# Recognizing a YCII-related protein with a nanobody

Burying a nonpolar side chain can pay for binding, while burying a charge without a partner costs energy. A surface that mixes the two asks a binder to cover one without stranding the other. The YCII-related domain-containing protein from Nocardioides poses this problem at a site where helices and strands bring aromatic, aliphatic and charged residues together.

The target sequence, possibly one domain of the protein: MNFLLLLGGPDHHDRWDALSKDERDQAHADFIAFEKALVERGTRLAGDAVGRPETARTIHTDGTVTEGPFAESVEQLGGFILIDVPTIDDATELADLLPKRFATEIRPCLEVKLS

The starting binder, a 126-residue nanobody (VHH): QVQLVESGGGLVQAGGSLRLSCAVSGRTDAIAAVGWFRQAPGKEREFVAGIKTKDGSSYVADSAKGRFTISRDNAKNSVYLQMDSLKPEDTALYYCAAQLPNFGGDIALESDYAYWGQGTQVTVSS

This is the structural model for those sequences.
Amino acid sequence: MNFLLLLGGPDHHDRWDALSKDERDQAHADFIAFEKALVERGTRLAGDAVGRPETARTIHTDGTVTEGPFAESVEQLGGFILIDVPTIDDATELADLLPKRFATEIRPCLEVKLS
Amino acid sequence: QVQLVESGGGLVQAGGSLRLSCAVSGRTDAIAAVGWFRQAPGKEREFVAGIKTKDGSSYVADSAKGRFTISRDNAKNSVYLQMDSLKPEDTALYYCAAQLPNFGGDIALESDYAYWGQGTQVTVSS
């Protein structure tokens, strides 16, 4: 099954930029641990870090375009990882390896066929 | 589940050439980059060269620029380090290593590599 992991938190980009060297090294180690565990249990399909909220544009349902994300949130999106693992419990165990400074949302994909 | 095995090391005269090979096996579909590092006795391990899996972009450390070339053969799941104009200071244990995808990853940063080979010795005599 495919799961979307959404990584973020309050003031995500400011908090990330403020990390000490030791904190940044630990975050890199946690990402490596996550990726190593994922290689053994499933497949990484996609992932990227995303820009600050003010770099976003939103096309609203009336067709107007505004700067910023479409939802107000205390939690800011910092990145995503799309994974293929057997169950949501597997996805949750893997996500627990990610840096503890992130909030991580684990969302099952509907796997809609587009072609 | 990723394994790397180096070969091609040995003794060579200064000014000579060697070609190192890194055979990659297991989950080769998961690898974002392969890099070569080296460690001389009593020194820290340092980046030599790396190649990204997706687009084949290569990166060579300043100390090896113009003398070393990194390449890959996708059919053999192998990465090669061609070392020309060798100097005694190139004497080291040479490791290949593999990166998994990592956001903002640095091909030269040792801590971004998840899997490591056992190393192959290169000795350059004068």

Residues are numbered sequentially along each chain, not by an antibody scheme. Every structure and outcome here is computed, and none is measured. All mutations are in the nanobody and are made on the running best, initially the starting design.

## Trial 1: Phe103Tyr and Leu109Ile

In the CDR3 loop, Phe103 lies against target Phe31, Gly47, Asp48, Ala49 and Ile81, while Leu109 makes no lasting contact. With Phe103Tyr and Leu109Ile, the modelled interface deteriorates sharply, and no reliable binding geometry emerges. A hydroxyl may be costly in this largely nonpolar patch, although the second mutation could also disturb the loop.

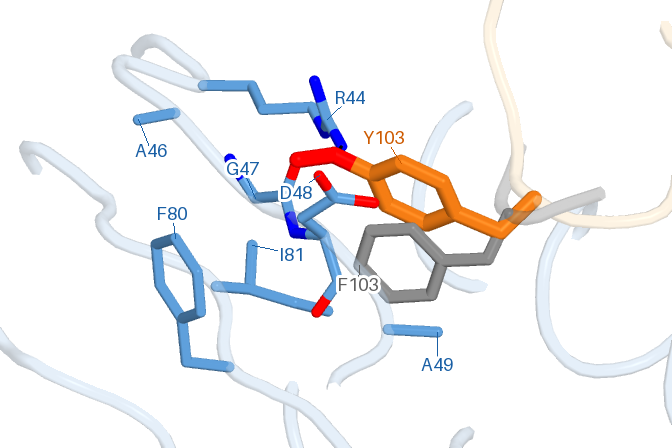
Phe103Tyr near target Gly47, Asp48, Ala49 and Ile81, with the old side chain gray, the new one orange and target residues blue. Only one of the repeated predictions is pictured each time, with dashes for its possible hydrogen bonds; the text counts only contacts that most of the models share.

## Trial 2: Ala114Gly

Ala114Gly removes a CDR3 methyl group that rests on target Lys36. The predicted effect is negative, and the nanobody's placement becomes uncertain. Glycine probably both gives up a small packing surface and loosens the backbone.

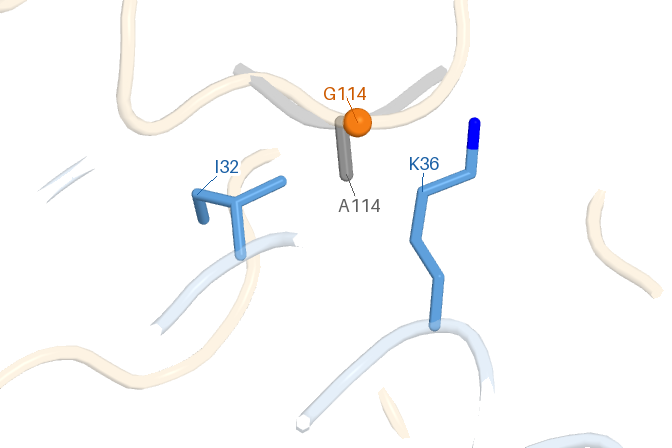
Ala114Gly beside target Ile32 and Lys36.

## Trial 3: Arg27Gln and Tyr115Trp

Arg27 of CDR1 hydrogen-bonds to the backbone of target Val39 and Gly42 and leans on Val39. Tyr115 of CDR3 contacts target Lys36. Together, Arg27Gln and Tyr115Trp are strongly disfavored by the calculation, which finds no convincing complex. Glutamine may be too short to reach the backbone, or tryptophan too bulky for its place.

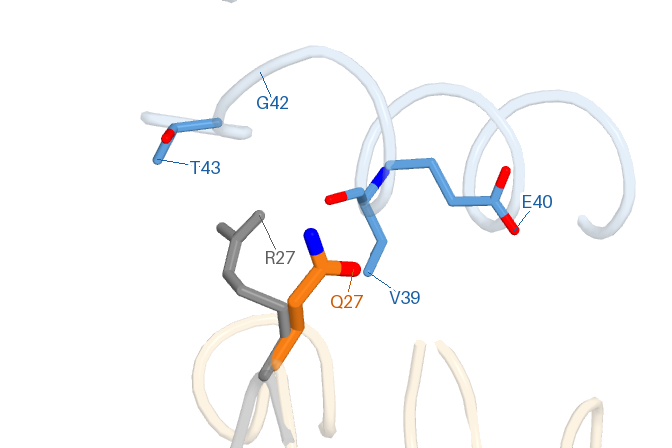
Arg27Gln near target Val39 and Gly42, with the variant laid onto the earlier design's pose.

## Trial 4: Leu100Ile and Pro101Met

Leu100Ile and Pro101Met alter neighbors in CDR3: the leucine covers target Glu35, Lys36 and Val39, and the proline meets target Arg44. Predicted affinity falls steeply, leaving no dependable pose. The pair moves a side-chain branch and removes a backbone restraint, and either could misalign the loop.

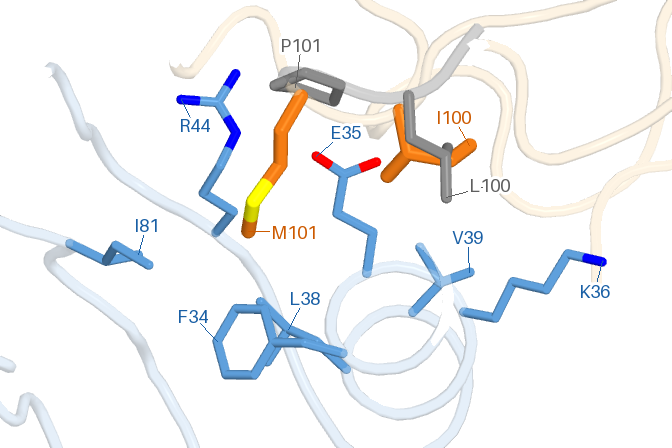
Leu100Ile and Pro101Met with target Glu35, Lys36, Val39 and Arg44.

## Trial 5: Pro101Arg and Tyr115Leu

Pro101Arg replaces the ring next to target Arg44, and Tyr115Leu the ring next to target Lys36. The variant underperforms badly in silico and cannot be placed with confidence. Repulsion between the two arginines is plausible, but so is a cost from losing either ring.

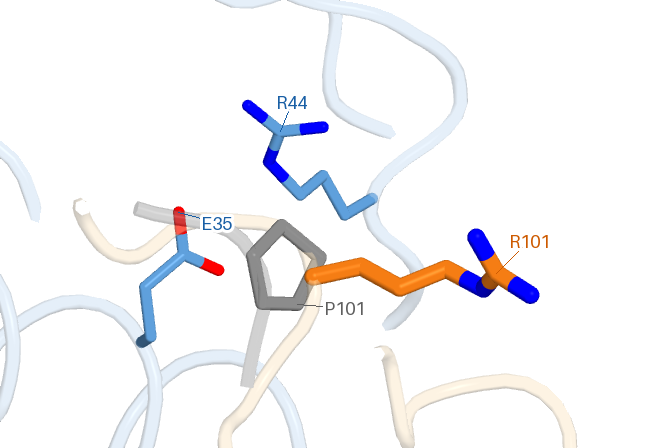
Pro101Arg near target Glu35 and Arg44, with the variant laid onto the earlier design's pose.

## Trial 6: Leu100Ile

Leu100Ile is now made alone, at the contact with target Glu35, Lys36 and Val39. The predicted effect is strongly negative, with no settled binding mode, so this mutation would suffice to explain trial 4. The isomers are similarly hydrophobic, which points to shape: isoleucine branches closer to the backbone and may fit the target helix poorly.

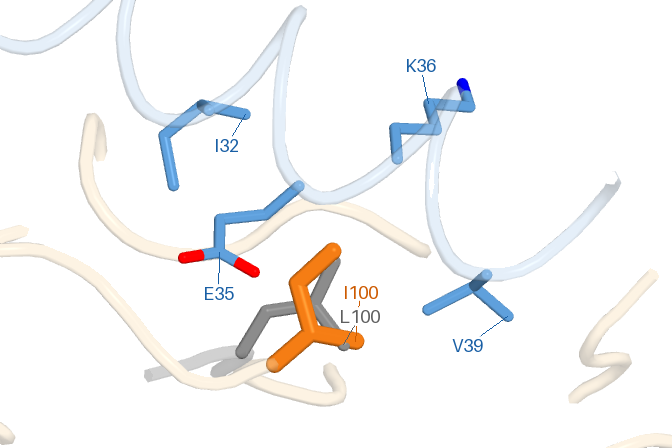
Leu100Ile against target Glu35, Lys36 and Val39.

## Trial 7: Val34Tyr and Ser111Arg

Val34 in CDR1 has no persistent contact with the target, and Ser111 in CDR3 only grazes target Ile32. With Val34Tyr and Ser111Arg the modelled interface improves, and this variant becomes the running best.

Arg111 forms a salt bridge with target Asp25, though it also approaches the like charge of target Lys21. Tyr34 stays off the interface. The ion pair may help, or the tyrosine may support the binding loops from behind, and this trial cannot separate the two.

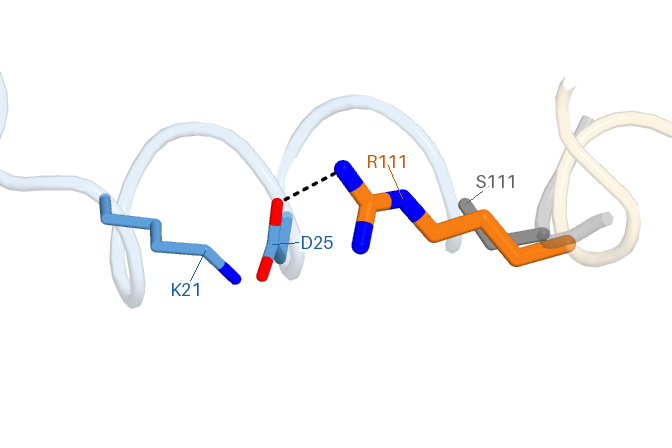
Ser111Arg with target Lys21 and Asp25.

## Trial 8: Asn102Thr and Phe103Arg

Asn102 in CDR3 brushes target His28, Phe31 and Ile32, while Phe103 sits on target Phe31, Asp48 and Ile81. The combination of Asn102Thr and Phe103Arg is disfavored by the calculation. Thr102 settles on target Ile32, but Arg103 lies against target Trp16 and Ala49 instead of the phenylalanine's partners. Vacating that patch is a likely cost, although the threonine may contribute.

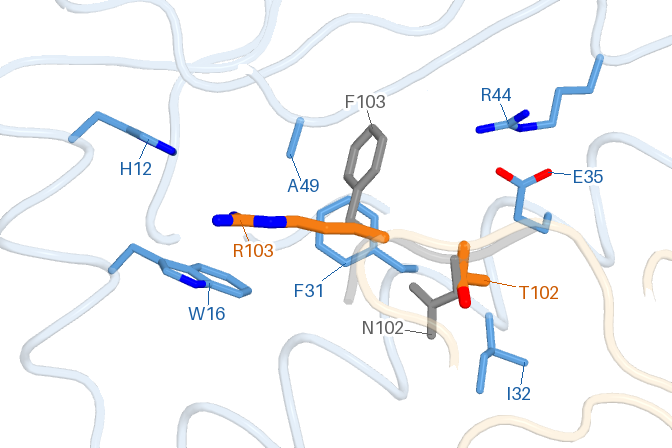
Asn102Thr and Phe103Arg among target Trp16, Phe31, Ile32 and Ala49.

## Trial 9: Pro101Asn and Arg111Ala

Pro101Asn changes the residue resting on target Arg44, and Arg111Ala the one paired with target Asp25. Predicted affinity falls. Asn101 makes only glancing contact with target Glu35 and Arg44, and Ala111 with target Ile32. Both the proline's packing and the salt bridge are gone, so either loss could be responsible.

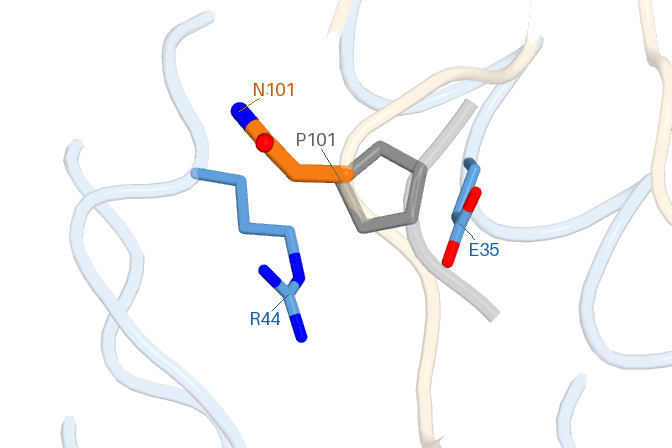
Pro101Asn near target Glu35 and Arg44.

## Trial 10: Arg111Asn

Arg111Asn, by itself, removes the charge that lies near target Asp25 and Lys21. The predicted effect is about neutral, and the running best keeps its arginine. Asn111 just skims target Ile32, so the salt bridge appears dispensable, perhaps because repulsion from the lysine offsets it. This shifts suspicion in trial 9 toward Pro101Asn and leaves room for Tyr34 to matter in trial 7, without proving either.

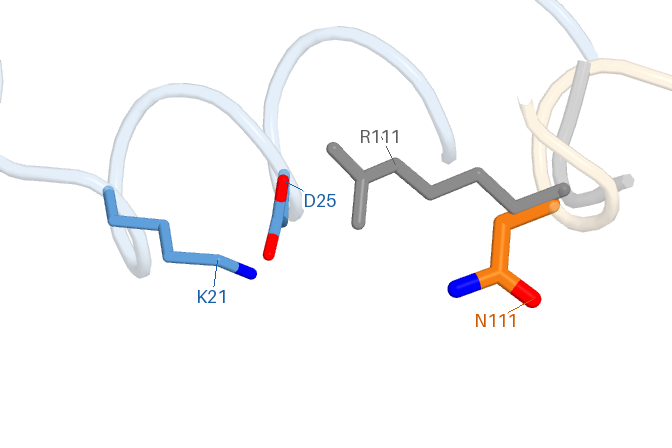
Arg111Asn with target Lys21 and Asp25.

## Trial 11: Asn102Ile

Asn102Ile puts a hydrocarbon in place of an amide that lightly touches target His28, Phe31 and Ile32. The variant outperforms the running best in silico and replaces it. Ile102 packs against all of these residues, and the nanobody's Arg111 gains packing on target Asp25. This largely nonpolar helical face probably suits a side chain that can be buried without sacrificing hydrogen bonds to water.

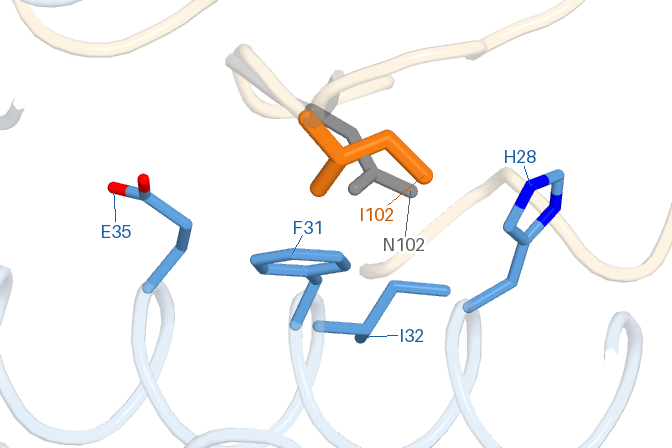
Asn102Ile against target His28, Phe31 and Ile32.

## Trial 12: Ala114Leu

Ala114Leu enlarges the side chain lying on target Lys36. The modelled interface deteriorates severely, and no trustworthy pose remains. Since glycine is also disfavored here, the position seems to have room for a methyl group and little more.

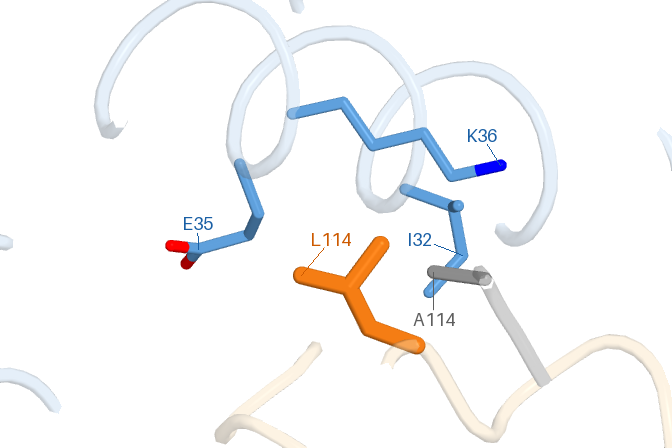
Ala114Leu near target Ile32, Glu35 and Lys36.

## Trial 13: Arg27Tyr and Ile102Leu

Arg27Tyr replaces the hydrogen-bond donor to the backbone of target Val39 and Gly42. Ile102Leu reshapes the residue on target His28, Phe31 and Ile32. Predicted affinity falls greatly.

The nanobody adopts a different pose. Tyr27 still touches target Val39 but lacks the hydrogen bonds, and Leu102 meets target Leu7, Phe31, Asp48, Gly79 and Ile81, partly the patch that Phe103 had occupied. Either mutation might trigger the shift, and the new nonpolar contacts apparently do not repay it.

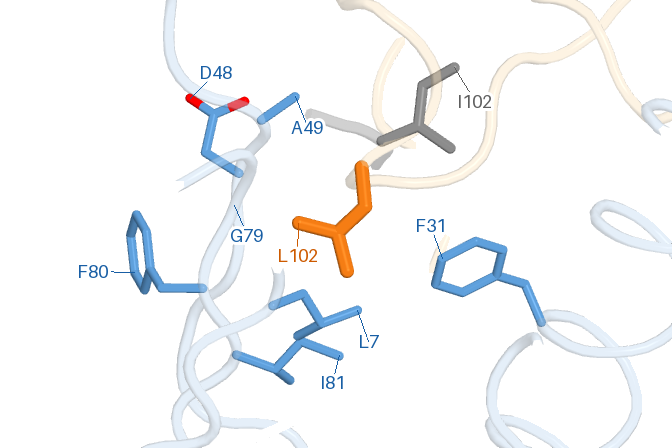
Ile102Leu with target Leu7, Phe31, Asp48 and Ile81, the old binder laid onto the new pose.

## Trial 14: Leu100Ile

Leu100Ile returns on the current running best, where the leucine still spans target Glu35, Lys36 and Val39. It is heavily disfavored by the calculation, again without a credible complex. The gains elsewhere do not seem to relax this position's shape requirement.

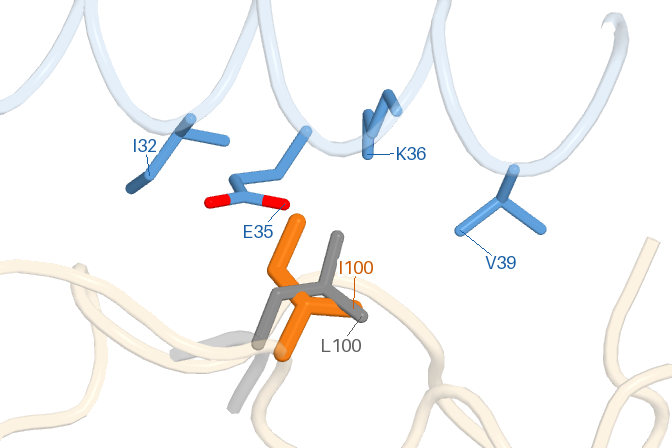
Leu100Ile beside target Ile32, Glu35, Lys36 and Val39.

## Trial 15: Ala30Tyr and Tyr115Asn

Ala30 in CDR1 is in marginal contact with target Val39, and Tyr115 lies on target Lys36. The predicted effect of Ala30Tyr with Tyr115Asn is large and negative, and the binding geometry is unresolved. The added ring may crowd the valine, or the lost ring may leave the lysine uncovered.

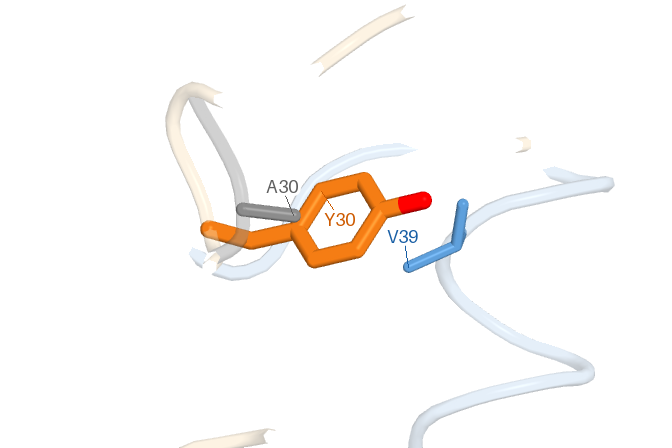
Ala30Tyr near target Val39, with the variant laid onto the earlier design's pose.

## Trial 16: Gly104Phe and Asp112Phe

In CDR3, Gly104 scarcely reaches target His28, while Asp112 hydrogen-bonds to it. With Gly104Phe and Asp112Phe, predicted affinity rises, and both mutations are kept. Phe104 lies against target Trp16 and Ala49, and Phe112 against His28. The added aromatic surface may outweigh the lost hydrogen bond, though neither mutation is tested alone.

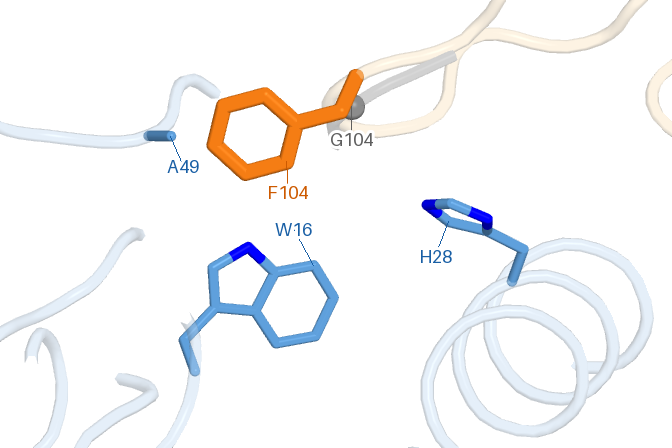
Gly104Phe with target Trp16, His28 and Ala49.

## The resulting design

The variant from trial 16 is the best overall, carrying Val34Tyr, Asn102Ile, Gly104Phe, Ser111Arg and Asp112Phe. It far outperforms the starting design in silico, although its predicted interface is only moderately confident.

Its sequence: QVQLVESGGGLVQAGGSLRLSCAVSGRTDAIAAYGWFRQAPGKEREFVAGIKTKDGSSYVADSAKGRFTISRDNAKNSVYLQMDSLKPEDTALYYCAAQLPIFFGDIALERFYAYWGQGTQVTVSS

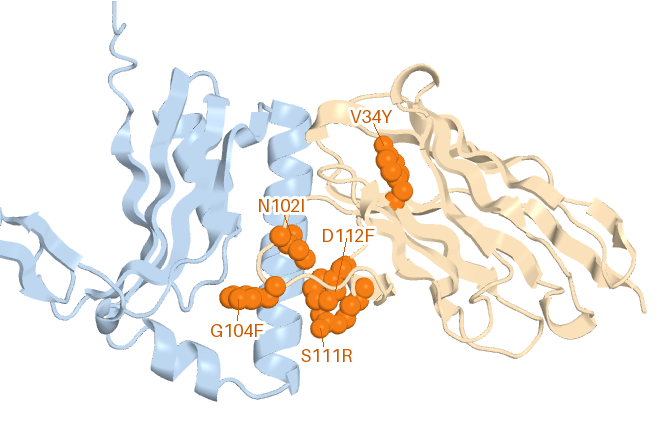
The final complex, with the target pale blue, the binder pale orange and the side chains that differ from the start as orange spheres.

## What this target wants from a binder

The predictions favor a nonpolar CDR3 with closely specified shapes. Single mutations give the clearest guidance: leucine at 100 against target Glu35, Lys36 and Val39, isoleucine at 102 against target Phe31 and Ile32, and alanine at 114 against target Lys36.

Paired mutations, less decisively, support Pro101 on target Arg44, Phe103 on target Phe31 and Ile81, Phe104 on target Trp16 and Ala49, and Phe112 on target His28. At the edge, the final model has Arg27 hydrogen-bonding to the backbone of target Val39 and Gly42, and the backbone of framework Gln1 to target Glu40. Position 111 accepts asparagine about as well as arginine. Tyr34 and Tyr115 belong to the favored design, but their individual contributions are unresolved.

The calculations argue against isoleucine at 100 and against shrinking or enlarging Ala114. They also counsel caution over polar groups at 103 and over replacing Arg27, Pro101 or Tyr115. The predicted gains come from positions that initially touch the target lightly, through a polar group or not at all, while the established packing is left in place.